# Redesigning the interface of a minibinder against an anti-sigma factor

The target was an anti-sigma factor from Gammaproteobacteria.

Target sequence: MDIKRTITECGDLIVKLNGDFDALSVAEIRPDFEAITAEVQQQIILDLRQVGFIDSSGIGAIVFLYKRLKAEGRGLELTGARGQPKQLLELLRIHQVISIR

Starting binder: SEDDEEIERLLRRLERAYDRFERWLEDGGRDPEALVAIFREAGAILREFYRRRREDNPRFRRILEEFLELLQEILQRLLENDELVDAVFDAV

Co-folded model of the target and the binder:
Amino acid sequence: MDIKRTITECGDLIVKLNGDFDALSVAEIRPDFEAITAEVQQQIILDLRQVGFIDSSGIGAIVFLYKRLKAEGRGLELTGARGQPKQLLELLRIHQVISIR
Amino acid sequence: SEDDEEIERLLRRLERAYDRFERWLEDGGRDPEALVAIFREAGAILREFYRRRREDNPRFRRILEEFLELLQEILQRLLENDELVDAVFDAV
């Protein structure tokens, strides 16, 4: 799992994930997610365009990030999901809790 | 056939995961370690399902529907309890 970070002119943080979003990848990126929760950007955009598979561990990591950011008045948005990740997010109705574009 | 046997294996694993989740609820729905174990098994079942799925097979659709019910119930508990979310995220 590769992770790339870009800060927009508006100060939003775009986090791009590349690879399967499963138990192994969550373990690899846990420090990055922890670091994001300790930073100052008010809006985080998690870009899932290059994620080919997501399981319950990946969903758990997204919920973790969402709840930590929300506790600080910060927002999380998911974008770019396709294929299996899009299907799972839709079927779990994640959009009712977390913004998805 | 091999597909039928794989489907039955996945259904049995899912049934066991549901049984463990129901027991977890009966015990108060608060033990993070027990929920982590259920959550990990759900992830393993999902991975196996998508690796072997046949989109037009009604039996695979049944597995997906039952799996989604389990995940939605777990997700609801995670959204309601910060300690559970932290435990799941830390334990992966």

All structures and binding effects described here were predicted by computation, and none was measured experimentally.

## Round 1

The first changes were L46H/R47K/Y50S/F89I. Binder L46, R47 and Y50 all touched target F53, with R47 also forming salt bridges to D20 and D22, while binder F89 lay among target V26, R30, F33, A61 and F64. When these changes were applied, predicted binding weakened sharply. The variant could not be placed reliably on the target, so no single change could be blamed, and the starting design remained the parent.

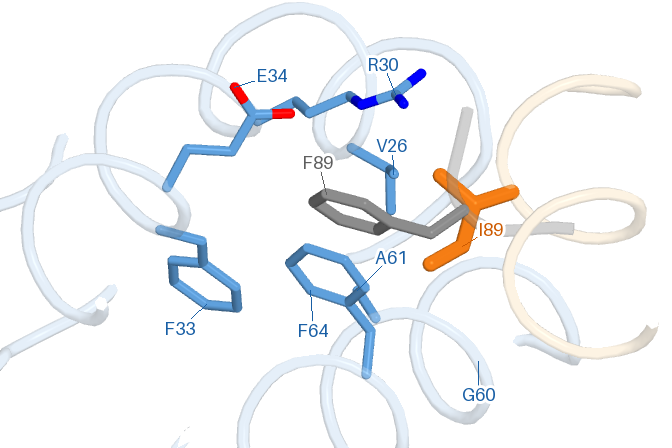
F89I is shown among target residues including V26, F33 and F64, with the old side chain gray, the new one orange and the target blue. Throughout, dashed lines are the polar contacts of just the one model drawn; the text goes by what most predictions agree on, which may be fewer bonds.

## Round 2

The binder was changed by L75H/L78G/E80Q. Its L75 had grazed target I59, V63, L92 and I94, while target K67 made a backbone hydrogen bond with L78 and light contact with E80. What followed was a severe predicted impairment, with no dependable binding geometry. Histidine may have been too polar for those nonpolar neighbors, and glycine may have destabilized helix 3.

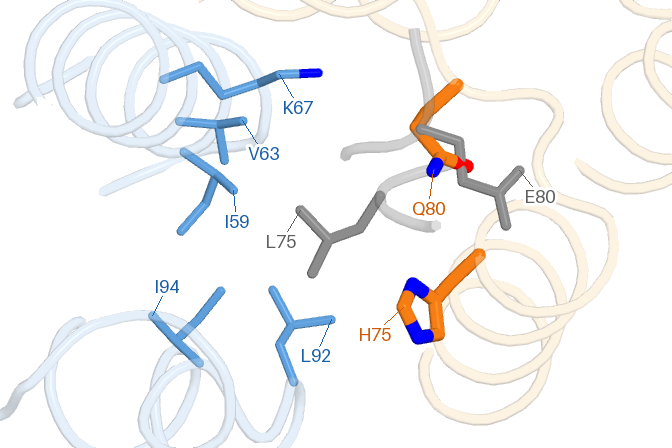
L75H/E80Q is overlaid on the parent's pose, near target I59, V63, K67 and L92.

## Round 3

F39Y/Y50F altered two rings on helix 2: F39 touched target S56 and G60, and Y50 touched target F53 and Q84. In our calculations, the pair was predicted to strengthen binding, and the variant became the parent. Y39 hydrogen-bonded to the target backbone at S56 and G60, while F50 met target Q84 and L88. Adding a hydroxyl near backbone groups and removing one near a leucine could each have helped, although binder G43 and L78 lost their backbone hydrogen bonds to the target.

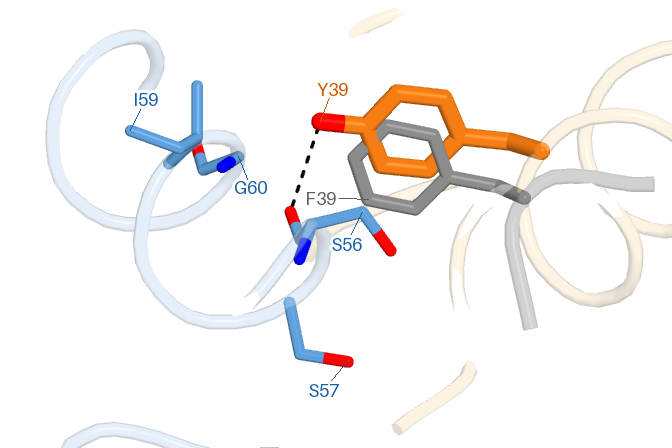
F39Y is shown with target S56, S57, I59 and G60.

## Round 4

L75I/V88I/F89K replaced a leucine resting against target I59 and L92, a valine skimming G60, and the ring contacting V26, R30, A61 and F64. With these changes applied, binding was expected to be much weaker. K89 formed a salt bridge with target E34, but lost V26 and A61 and approached the positive R68. I75 lost target I59. The new ion pair probably could not repay the lost nonpolar contact.

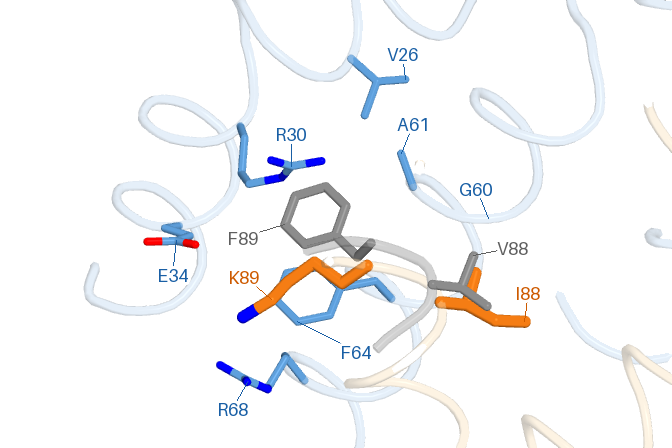
V88I/F89K is shown near target E34, G60, F64 and R68.

## Round 5

The parent was altered by R53T/Q72D/L75M/L79I. Its R53 had hydrogen-bonded to target Q87, Q72 and L75 had touched target L92, and L79 had lain against target V63, Y66 and V97. The predicted consequence was a large loss of binding. No reliable complex emerged to explain it, though reshaping the contact face of helix 3 was a plausible cause.

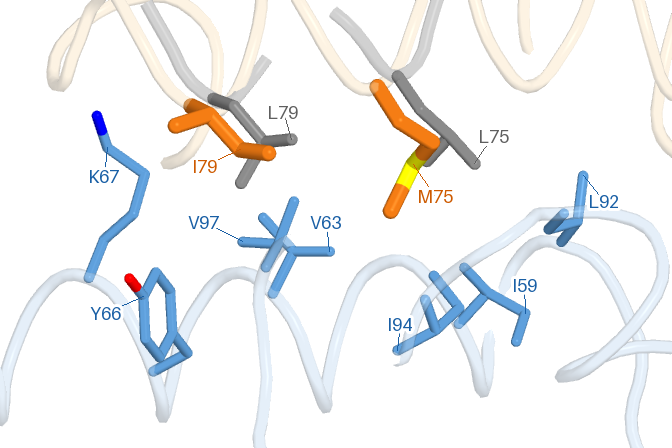
L75M/L79I is shown near target I59, V63, Y66, L92 and V97.

## Round 6

F50D/R53S removed the ring beside target Q84 and L88 and the arginine bonded to Q87. Our calculations predicted far weaker binding. D50 touched target F53 instead, and S53 made no lasting contact. Uncovering the target leucine, losing the hydrogen bond, or both could account for the decline.

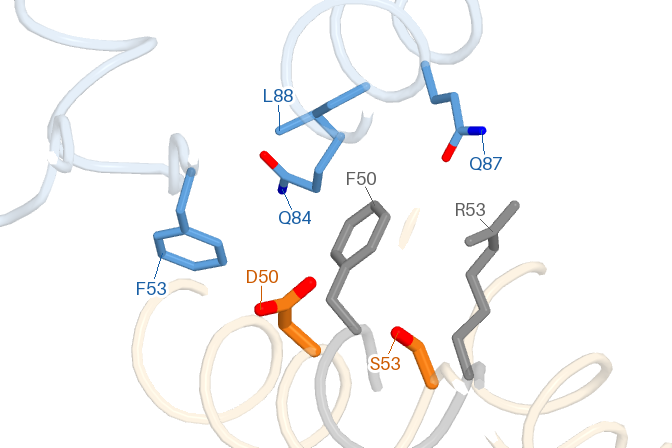
F50D/R53S is shown with target F53, Q84, Q87 and L88.

## Round 7

R53N/D86Q neutralized two binder residues, the partners of target Q87 and R68 respectively. When the pair was introduced, modelled binding fell steeply. N53 did not hold target Q87, while Q86 touched target F64 and replaced the salt bridge to R68 with a hydrogen bond. Arginine's reach or aspartate's charge likely mattered, but the effects could not be separated.

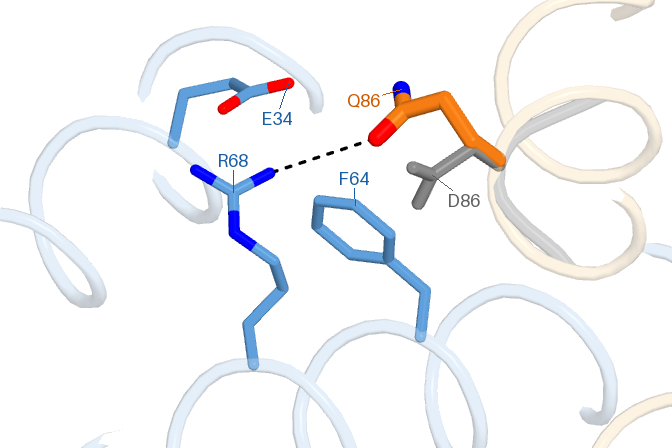
D86Q is shown with target E34, F64 and R68.

## Round 8

The binder was changed by Y39P/Q72H/F89E, affecting the hydrogen bonds to target S56 and G60, a contact with L92, and the ring beside V26 and F64. A severe predicted impairment followed, and the binder's placement was uncertain. Proline may have distorted helix 2, and glutamate probably suited the ring's largely nonpolar site poorly.

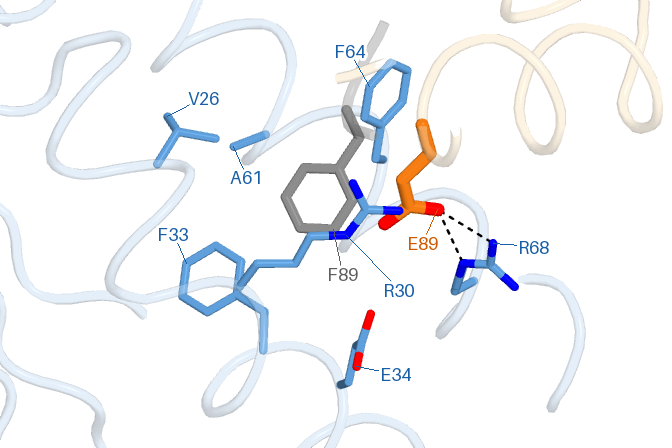
F89E is shown near target V26, R30, E34 and F64.

## Round 9

In L46A/A91S/V92S, the original L46 touched target L88, A91 had no stable partner, and V92 touched target V26 and S57. Binding was predicted to stay about the same, and the parent was retained. A46 lost its contact, S92 kept target V26 and a backbone hydrogen bond to R30, and binder Q72 gained a hydrogen bond to the backbone of target L92. These positions appeared tolerant, unless gains and losses cancelled.

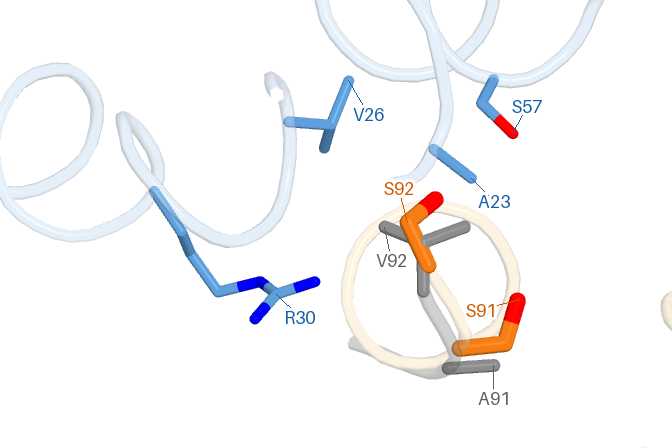
A91S/V92S is shown with target A23, V26, R30 and S57.

## Round 10

L79I/F89L kept two positions hydrophobic: L79 had touched target V63, Y66 and V97, and F89 target V26, R30, A61 and F64. With both applied, predicted binding weakened greatly. I79 lost target V63 and Y66, and L89 lost target V26, although binder D90 gained a salt bridge to target R30. Side-chain shape and reach seemed to matter beyond hydrophobicity alone.

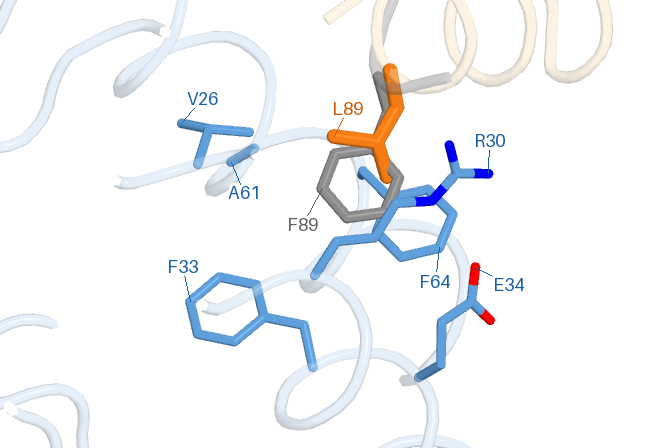
F89L is shown near target V26, R30, A61 and F64.

## Round 11

The parent was altered by Q72R/D90R. Its Q72 had touched target L92, and D90 had sat near the similarly negative target E34. What followed was a predicted enhancement, and this variant became the parent. R72 reached both L92 and R93 of the target, and the acidic pairing disappeared. Broader contact or relieved repulsion may have helped, but charge was an incomplete explanation, since R72 and R90 now lay near target R93 and R68, respectively.

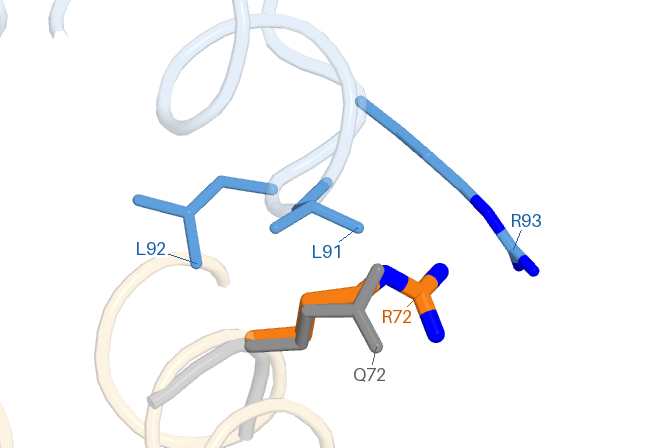
Q72R is shown with target L91, L92 and R93.

## Round 12

R72W/L75S/L79M/D86A replaced three helix 3 residues covering target I59, V63, Y66, L92, R93 and V97, along with the aspartate paired with target R68. In our calculations, binding was predicted to be far weaker, and no trustworthy arrangement was found. Losing the leucine at 75 or the salt bridge could have contributed, though neither was tested alone.

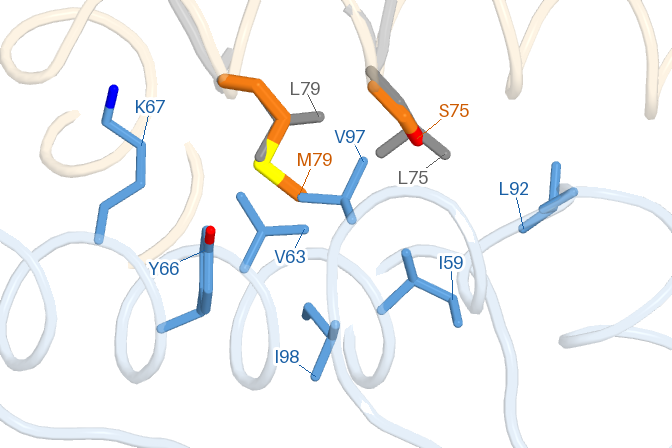
L75S/L79M is shown near target I59, V63, Y66, L92 and V97.

## Round 13

L68T/E80L changed a leucine contacting target L91 and a glutamate brushing K67. When it was applied, binding was expected to weaken. Both new residues kept those partners, and binder L46 and L64 even gained contacts, so the contacts did not explain the result. Smaller, more polar threonine perhaps covered the target leucine less well.

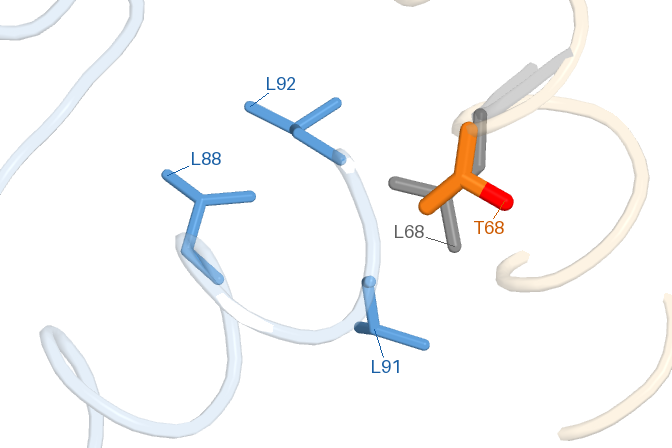
L68T is shown with target L88, L91 and L92.

## Round 14

The binder was changed by L68F/N81S/F89Y/V92S. Its L68 had touched target L91, N81 had grazed target K67, F89 had occupied the site around target A61 and F64, and V92 had met target V26. Predicted binding improved, and all four changes were carried forward. F68 spanned target L88, L91 and L92, plausibly covering these leucines better with its broad ring. Y89 kept most contacts but lost target F33 and E34, S92 added target A23 and a hydrogen bond to S57, and S81 stayed peripheral. No change could be credited alone.

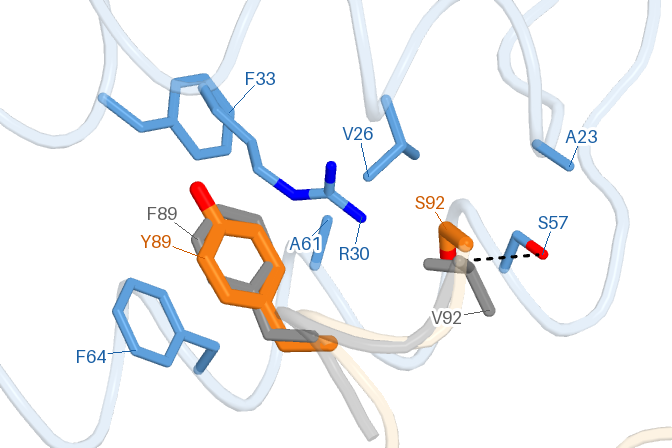
F89Y/V92S is shown near target A23, V26, R30, S57 and F64.

## Round 15

R52I/L64K/L78M involved two residues without persistent contacts and L78, which lightly touched target V63 and K67. Our calculations predicted stronger binding, making this variant the parent. K64 now lay against target L91, I52 remained unengaged, and M78 skimmed target G60 and K67. Lysine's hydrocarbon stem may have extended coverage of the leucine patch, although the other changes could also have contributed.

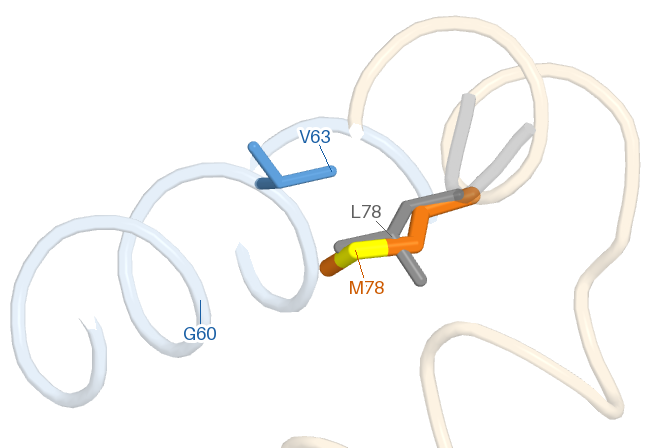
L78M is shown with target G60 and V63.

## Round 16

In E69A/R77Y/V85T, only V85 had consistently engaged the target, at V63, F64 and K67. With these changes applied, predicted binding persisted essentially unchanged, and the parent was kept. T85 retained the same partners, probably because threonine resembles valine in shape, while A69 and Y77 found no lasting ones.

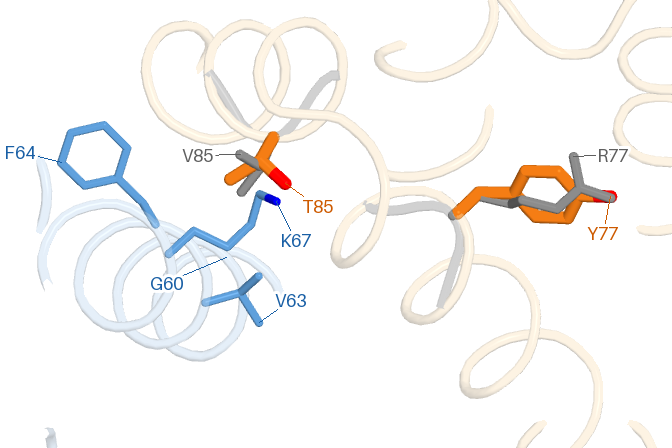
R77Y/V85T is shown with target G60, V63, F64 and K67.

## Round 17

The parent was altered by L25V/V85T, pairing the same change beside target V63, F64 and K67 with one at a helix 1 residue lacking regular contact. No net effect on binding was predicted, and neither change was adopted. T85 again preserved its contacts and V25 stayed unengaged, supporting tolerance of threonine at 85.

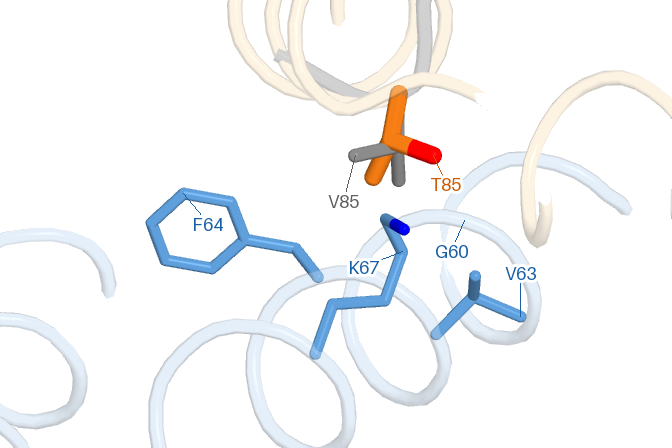
V85T is shown with target G60, V63, F64 and K67.

## The final design and the target's preferences

The best design came from round 15 and carried F39Y/Y50F/R52I/L64K/L68F/Q72R/L78M/N81S/F89Y/D90R/V92S. Its interface was modelled with confidence, and its predicted binding was far better than that of the starting design.

Final binder: SEDDEEIERLLRRLERAYDRFERWLEDGGRDPEALVAIYREAGAILREFFRIRREDNPRFRRIKEEFFELLREILQRMLESDELVDAVYRAS

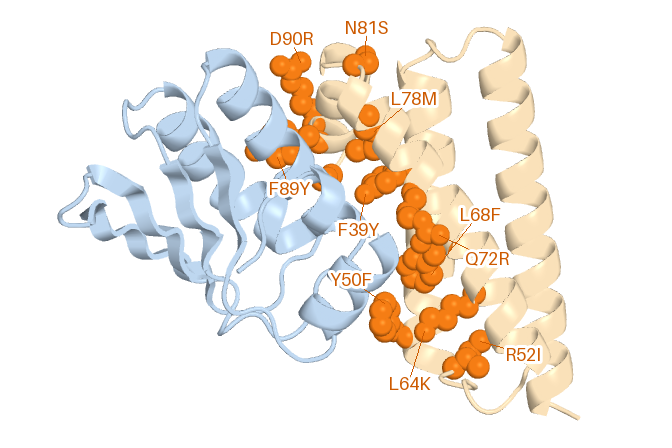
The final complex is shown with the target pale blue, the binder pale orange and side chains differing from the start as orange spheres.

Because changes always came in groups, preferences at individual positions remained inferences. The predictions favored well-fitted nonpolar coverage: binder F68 over target L88, L91 and L92, binder F50 beside target L88, and phenylalanine or tyrosine at 89 against target V26, A61 and F64. They also favored keeping leucine at 75, facing target I59 and L92, and at 79, facing target V63, Y66 and V97.

Around this core, the favored designs combined Y39 bonded to the backbone of target S56, D86 paired with target R68, arginines at 53, 72 and 90, and lysine at 64. Binder L71 and D82 held target L92 and K67, respectively, but were never varied, while positions 46, 85 and 92 tolerated smaller or more polar residues. The predictions argued against nonaromatic residues at 50 or 89, even conservative replacements at 75 or 79, shortening R53, neutralizing D86, and introducing proline or glycine into the contacting helices.